Reading a minibinder interface on thiamine diphosphokinase

How does a small protein grip a surface that water already suits well? This site on thiamine diphosphokinase from a Clostridiales bacterium consists largely of loops, mixing exposed backbone, charges of both signs and some nonpolar side chains. A binder must repay every polar group it strips of water with a good partner.

The target sequence is: METCYIVGAGDFTSRDFAPTKNDFVIAADGGYMALEAIGHQPDLLLGDFDSLGDLEQIPTGIAIDRYAVEKDDTDMGLALARAWEMGYRDFSIYGGGGGRVDHLIANIQTMCKYSRLGGSLRLIDPAYDVFVLTNGSLTLPLRQKHCLVSVFCHGETAEGVTLRGLQYPLDRHMLTCDYPLGVSNQVMDEHIPAVVTVENGTVYIISYTEPSIH

The starting binder, 94 residues long, is: GVVYFDFDSGSLRTLAALVQASGGSSEPNPEYRRLPRPQLREVLTRAIERLQGVRKRLDAVDDDDEEQRERLEARRKFFIDMIVDLAAALLEQQ

Computed backbone of the complex, before any changes:
């Protein structure tokens, strides 16, 4: 399945960044800087570009889509909507986390929206990955022992939540939006991947890449 | 219909025929109108390569896989619309 990579202006890591010729790379607003730093040319520049004068030279061969960003739109949300219209259903999102927690929350909400529409989405931050899951199972990447894994309900409830390969397993439990039963779980064995299952509903999963020290 | 265009020449006749056959750009992108001609031609070349890749994928999709066919047709439409807009922008700069 072809992947659309979306790179925003937040902190960037090249972890798992390996687009093939059938994949598509969107730089959302300031995300172009991160791609330039690793020598990767995006297929599309997208955003309002109020800072276009800050882009000293735009390399040749890159398509540009300038939007007037309305108050209800984010650059990441516009990029996801555009890629969805193009027929992409698998998304790796970069530069969507970092210092501003409100941006992260908004990005997670948008990811859950597209997950409910049948998309497969992940957000890759330097310190963690965010996965979203609607009605199914997800095997997480292998992580070192004591790496934190937190599972949260999106929406009022998520039913039939099963957690395996973690210190605090669950078996067909219900998660609610107002009680964080799945927070601060952790990897037991670096050779056994964690598996999250949801029978009915949507969850998002925050998987830290380094072990918790304190 | 859709006609094969040889963009190697970059002829105004070829570009004009493409724009006329399509009925013009449905949503003109003002950023394409601001690009110098060499950059416009390079963006157009890459869009054509992407479209060719999508057409190959469409030829190979299983007859029974309606979902994948619909996704690839949406992608094909996107690149065709982009190519028409880029060609129109090139013609406007004459």
């Amino acid at each position: 399945m072809e992947t659309c990579y979306i790179v925003g202006a937040g902190d960037f890591t090249s972890r798992d960044f390996a687009p093939t010729k059938n994949d598509f790379v969107i730089a959302a607003d300031g995300g172009y800087m991160a791609l330039e730093a690793i020598g990767h040319q995006p297929d599309l520049l997208l955003g309002d570009f109020d800072s276009l004068g800050d882009l000293e030279q735009i390399p040749t061969g890159i398509a540009i889509d300038r939007y007037a960003v309305e108050k209800d739109d984010t650059d990441m949300g516009l990029a996801l909507a555009r890629a969805w219209e193009m027929g992409y259903r698998d998304f790796s999102i970069y530069g969507g986390g970092g210092g501003r927690v409100d941006h992260l929350i908004a990005n997670i909400q948008t990811m859950c929206k597209y997950s409910r529409l049948g998309g497969s989405l992940r957000l890759i931050d330097p310190a963690y990955d965010v996965f979203v899951l609607t009605n199914g199972s997800l095997t997480l990447p292998l992580r070192q022992k004591h790496c934190l894994v937190s599972v949260f309900c999106h929406g009022e409830t998520a039913e039939g939540v099963t957690l395996r390969g973690l210190q605090y397993p669950l078996d067909r439990h219900m998660l609610t939006c107002d009680y964080p039963l799945g927070v601060s779980n952790q990897v037991m064995d670096e050779h056994i991947p964690a598996v999250v299952t949801v029978e009915n509903g949507t969850v998002y999963i925050i998987s830290y890449t380094e072990p918790s020290i304190h | 219909g859709v006609v094969y265009f040889d963009f190697d020449s970059g002829s105004l006749r070829t570009l004009a025929a493409l724009v006329q056959a399509s009925g013009g750009s449905s949503e003109p992108n003002p950023e394409y109108r601001r690009l110098p001609r060499p950059q416009l031609r390079e963006v157009l070349t890459r869009a054509i390569e992407r479209l060719q890749g999508v057409r190959k994928r469409l030829d190979a999709v299983d007859d029974d896989d309606e979902e994948q066919r619909e996704r690839l047709e949406a992608r094909r439409k996107f690149f065709i619309d982009m190519i028409v807009d880029l060609a129109a922008a090139l013609l406007e700069q004459q």

All structures and binding effects here are model predictions, and experiments might show otherwise. Each mutant is compared with the reference, the best design up to that point, beginning with the starting binder. Replacements are always in the binder.

1. The first mutant combines N29G, V43N and R71E. Binder N29, in a loop, hydrogen-bonds to the backbone of target I64. V43, in helix 3, rests on target G61 and A63, and R71, in helix 4, on target G87 and R89. In your opinion, does affinity go up or down? Prediction: down, by a wide margin. The model cannot place the mutant reliably. Removing a hydrogen-bonding side chain and making a nonpolar contact polar could both be costly, but the three effects cannot be separated.

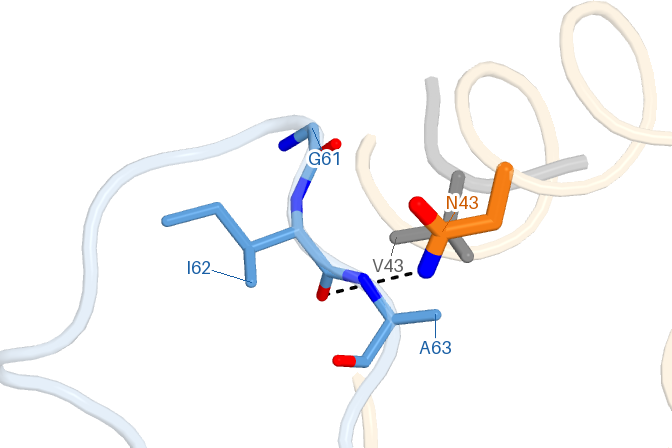
V43N near target G61, I62 and A63, with the old side chain gray, the new one orange and target residues blue. Only one of the repeated predictions is pictured each time, with dashes for its possible hydrogen bonds; the discussion ignores those that don't recur across predictions.

2. Binder F78, in helix 4, lies against R82 and M86 of a target helix. True or false: with F78Y, the binder no longer binds as well as the reference? Prediction: false, it binds about as well. Tyrosine keeps both contacts, so the ring probably does the work and the hydroxyl adds little. The reference stays.

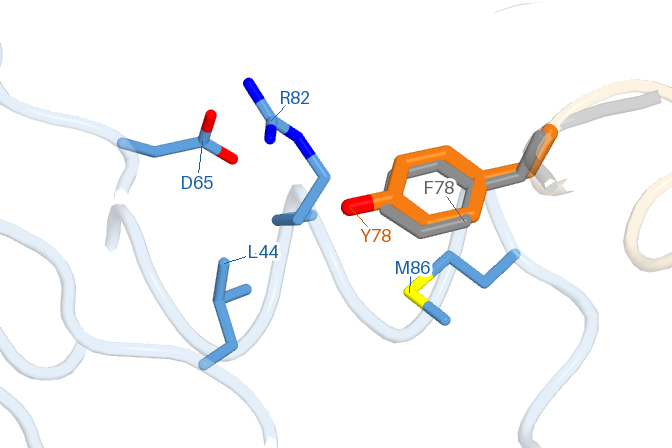
F78Y with target L44, D65, R82 and M86.

3. Binder V43 sits on the target loop at G61 and A63. Would you say V43I hurts or helps binding? Prediction: it helps greatly. Isoleucine keeps both contacts and also reaches target I62. Its extra carbon probably fills space against the loop, burying more surface without burying a polar group. This mutant becomes the reference.

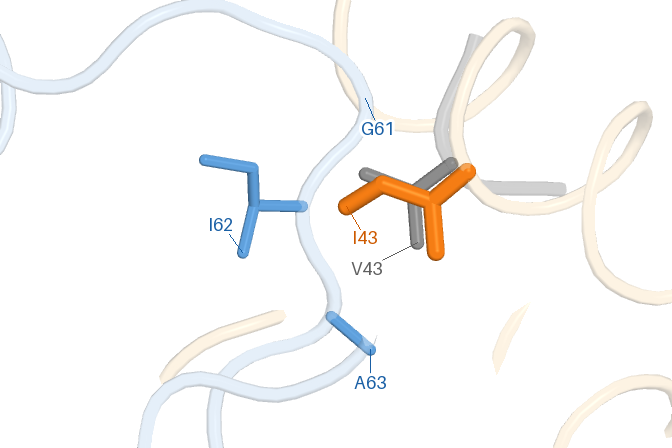
V43I with target G61, I62 and A63.

4. Binder R75, in helix 4, forms a salt bridge with target E2, hydrogen-bonds to the backbone of M86 and G87, and leans on Y88. Can I order R75F without worrying about losing binding? Prediction: no, binding likely drops sharply. No dependable pose emerges. Phenylalanine has neither charge nor side-chain hydrogen-bond donors, so it presumably leaves the target's carboxylate and backbone oxygens without their partner.

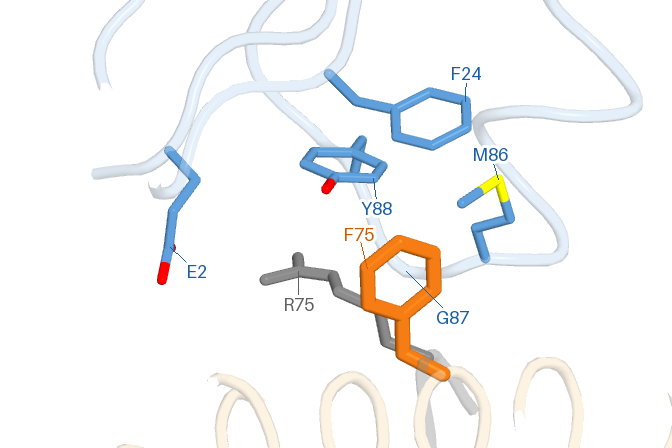
R75F, laid onto the reference pose, with target E2, F24, M86, G87 and Y88.

5. Next come R71H, R75F and F78K, all in helix 4. Binder R71 touches target G87 and R89, R75 links E2 with the M86 and G87 backbone, and F78 covers target R82 and M86. Would ordering this give me a better binder? Prediction: no, a far worse one. Again the model finds no convincing placement. R75F alone is enough for that, so this says little about the other two replacements.

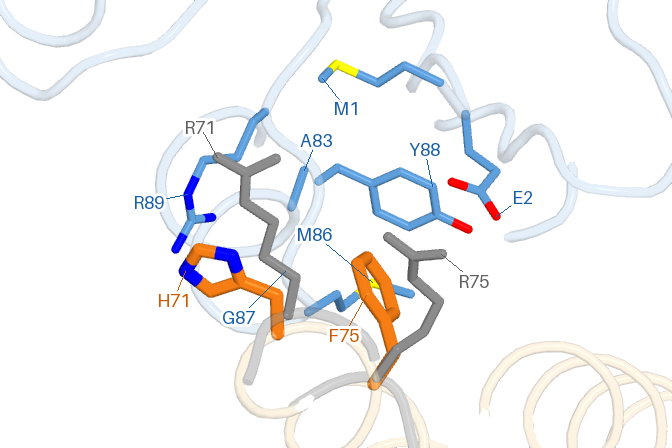
R75F and R71H, laid onto the reference pose, with target residues including E2, M86, G87, Y88 and R89.

6. Binder R71 lies against target G87 and R89, which brings two positive charges close together. Does R71H alone favour or disfavour binding? Prediction: it disfavours binding. Histidine keeps both contacts and gains a hydrogen bond to R89, but binder R46 loses its bond to target Q41, and binder R75 loses one to the M86 backbone. The long arginine may seat the binder in a way that matters more than the repulsion.

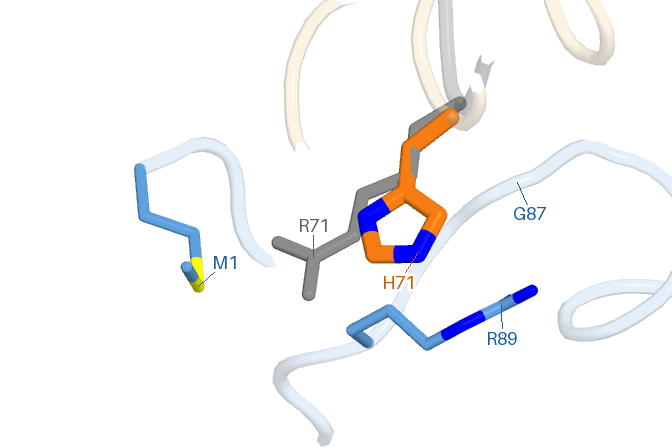
R71H with target M1, G87 and R89.

7. This mutant carries R50K, Q68R and F78Y. Binder R50, in helix 3, hydrogen-bonds to the backbone of target K21 and D23 and pairs with D43. In helix 4, Q68 only grazes target E2, and F78 lies on target R82 and M86. Do you expect affinity to go up or down? Prediction: up. K50 preserves the arginine's interactions, R68 forms a salt bridge with E2, and Y78 touches just M86. Binder R57 also gains packing against target E2 and N22. The new charge pair is a plausible cause, though no mutant isolates it. All three replacements enter the reference.

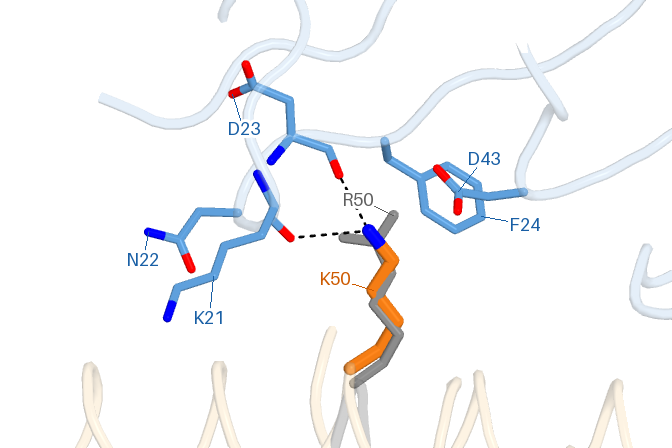
R50K with target K21, N22, D23, F24 and D43.

8. Binder E67, in helix 4, has no lasting contact with the target. True or false: with E67D, the binder no longer matches the reference? Prediction: false, it binds about equally well. Aspartate keeps the charge and also stays clear of the target, which probably explains the indifference. The reference is unchanged.

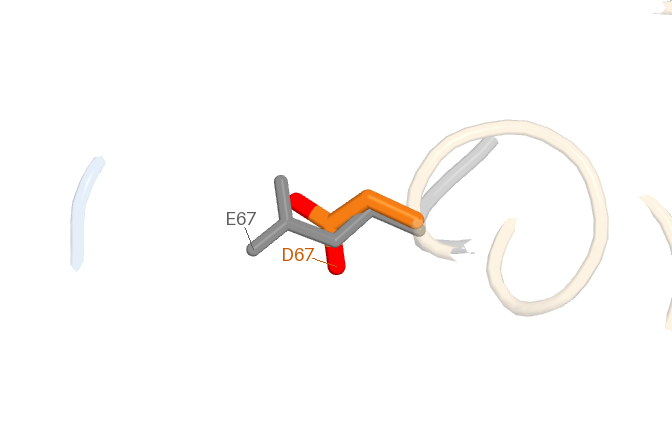
E67D, with no target residue near enough to draw.

9. Binder M82, in helix 4, touches target A63. Does M82R hurt or help binding? Prediction: it helps. The arginine makes no persistent contact, but the binder settles into a different pose. Binder N29 moves its hydrogen bond from the backbone of target I64 to that of R66, and binder Y32 gains one to target D65. Binder E31 gives up its I64 contact and R66 salt bridge and meets target F49. The benefit seems indirect, and the contacts do not show what drives the shift. M82R joins the reference.

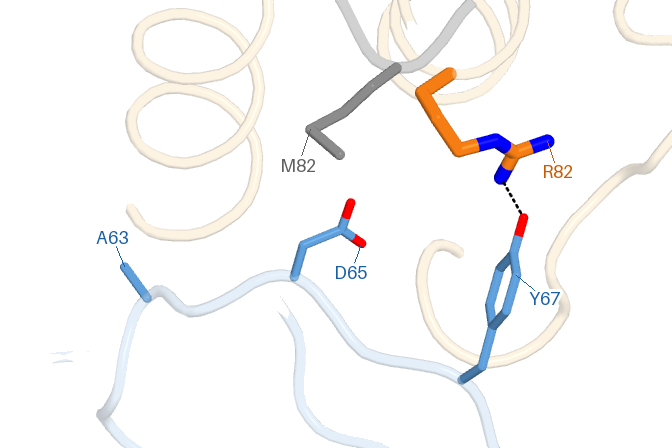
M82R with target A63, D65 and Y67.

10. Consider R34K, L35M and R71D. Binder R34, in helix 2, has no regular partner, the loop residue L35 rests on target R66, and R71 rests on target G87 and R89. Can I order these without fear of losing binding? Prediction: no, binding likely drops. D71 gains a salt bridge with R89, but K34 sits near the like-charged target R66, and M35 moves to I64. The pose shifts, returning N29 to the I64 backbone and parting Y32 from D65. Those losses may outweigh the new charge pair.

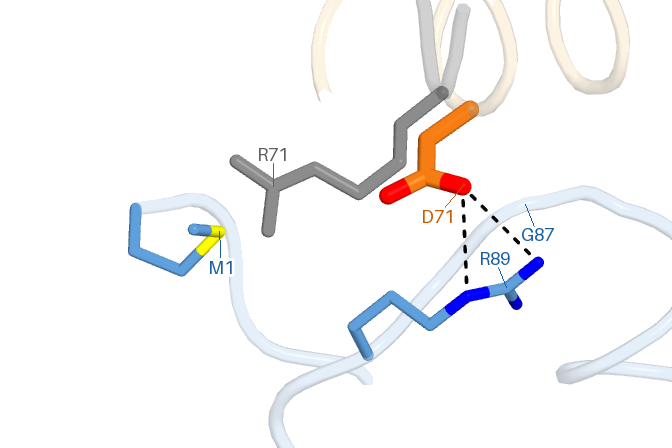
R71D with target M1, G87 and R89.

11. Now L35M and R71D come with L86R. Binder L35 touches target R66, R71 touches G87 and R89, and L86, in helix 4, makes no consistent contact. Would this order give me a better binder? Prediction: no, a worse one. D71 again pairs with R89, while M35 merely brushes target I62 and R86 brushes A63. In the shifted pose binder R46 gains a salt bridge with target D43, but N29 loses the R66 backbone and I43 loses D65. A looser hold on this stretch may be the cost, though no single replacement can be blamed.

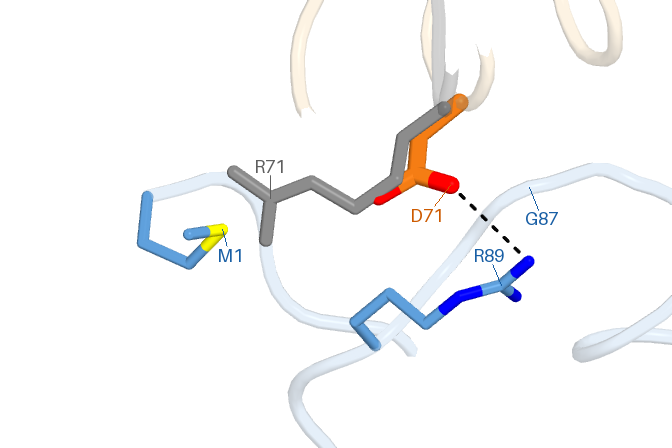
R71D in this mutant, with target M1, G87 and R89.

12. Take L35M, I48L and R75Q. Binder L35 lies on target R66, I48 in helix 3 has no stable target contact, and R75 holds E2, Y88 and the M86 and G87 backbone. Does the set favour or disfavour binding? Prediction: it disfavours binding. Q75 keeps much of the network, but its salt bridge to E2 becomes a hydrogen bond. L48 stays out of contact, M35 moves to I64, and the pose shifts, breaking the bonds from N29 to R66 and Y32 to D65. Either the lost charge or the shift could be responsible.

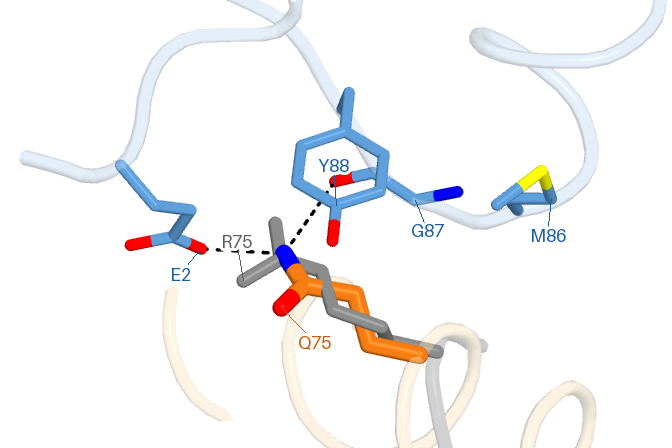
R75Q with target E2, M86, G87 and Y88.

13. Here the replacements are E27M, R46S and R82S. Binder E27, in a loop, forms a salt bridge with the target's R82. Binder R46, in helix 3, hydrogen-bonds to the target A63 backbone, and the binder's own R82 has no fixed partner. Which way does affinity move? Prediction: down, and steeply. None of the new side chains holds a contact, and the pose shifts, costing N29 and Y32 their bonds to R66 and D65. Losing several polar links at once probably matters, but their shares are unknown.

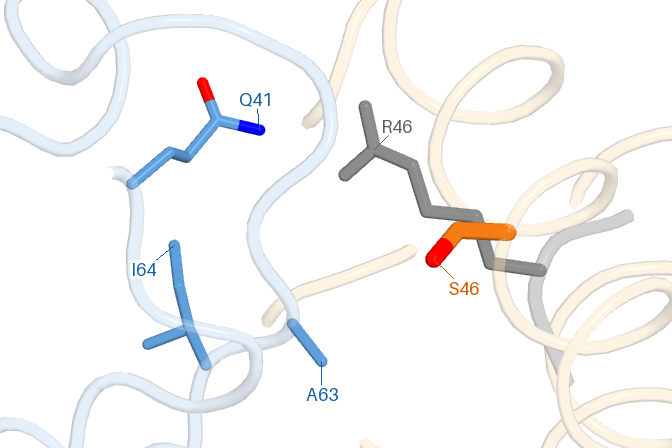
R46S with target Q41, A63 and I64.

14. Binder L35 rests on R66, in a target strand. True or false: with L35M alone, the binder no longer binds as well as the reference? Prediction: true, it binds less well. Methionine lies on target I64 instead, and the pose shifts. Binder E31 regains its R66 salt bridge but leaves F49, N29 returns to I64, and Y32 loses its bond to D65. Branched leucine may steady the reference pose better than flexible methionine. This replacement could also account for some of the decline in mutants 10 to 12.

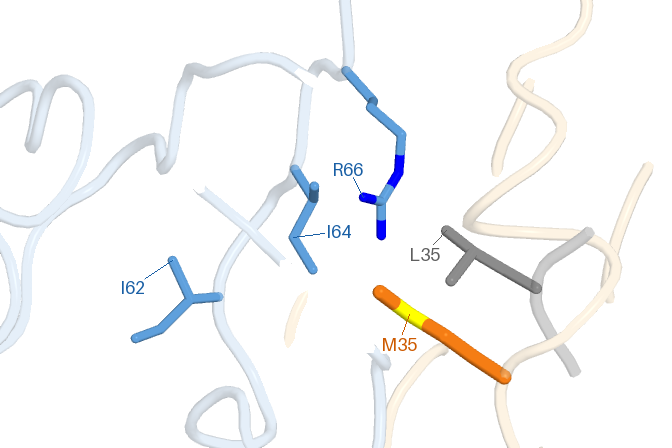
L35M with target I62, I64 and R66.

15. Binder S11 sits in a loop with no sustained target contact. Does S11Q hurt or help binding? Prediction: it hurts. Glutamine makes no lasting contact either, and binder R34 even gains a salt bridge with target D50. The contacts do not explain this result, and the reference stays.

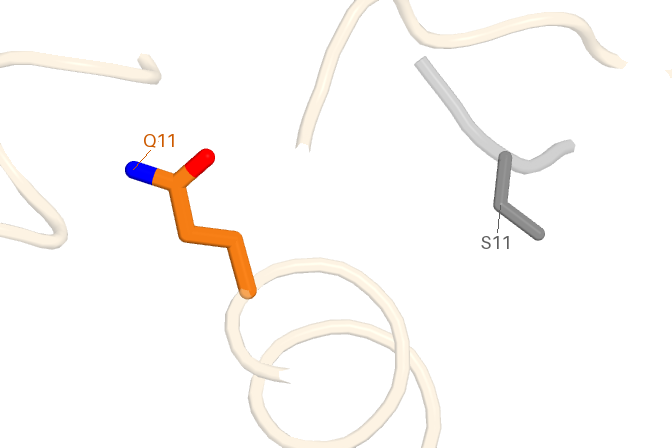
S11Q, with the reference laid onto the new pose and no target residue near enough to draw.

The best design overall is mutant 9, which carries V43I, R50K, Q68R, F78Y and M82R. It has a confidently modelled interface and is predicted to bind far better than the starting binder.

Its sequence is: GVVYFDFDSGSLRTLAALVQASGGSSEPNPEYRRLPRPQLREILTRAIEKLQGVRKRLDAVDDDDEERRERLEARRKYFIDRIVDLAAALLEQQ

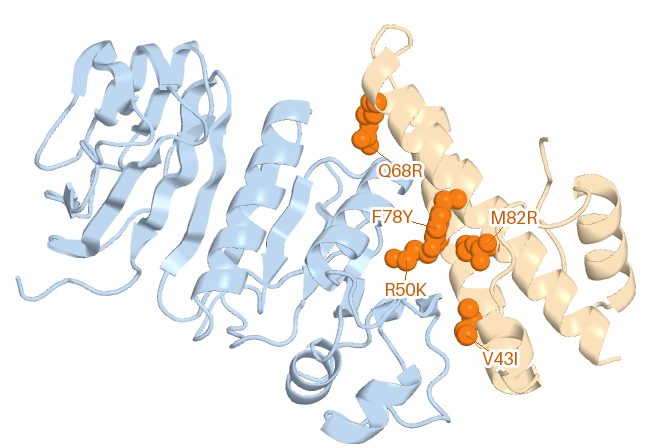
The final complex, with the target pale blue, the binder pale orange and side chains that differ from the start shown as orange spheres.

So what does this target want? The predictions favor isoleucine at binder position 43, against the target loop around A63, and arginine at 75, where one side chain serves both E2 and the M86 and G87 backbone. They favor arginine over histidine at 71, despite the nearby target R89. The best design also offers positive side chains at 57 and 68 to target E2, and at 50 to target D43, with lysine or arginine making the same contacts there. Aromatic rings at 78 and 79 cover target M86 and F24, and phenylalanine and tyrosine serve equally at 78.

The predictions also favor leucine at binder position 35 and arginine at 82, which accompany the pose where N29 bonds to the target R66 backbone and Y32 to target D65. Binder E27 and R46 add polar links that seem worth keeping, though neither is tested alone. The models argue against phenylalanine at 75, methionine at 35 and glutamine at 11, and against trusting a new salt bridge that arrives at the expense of contacts elsewhere.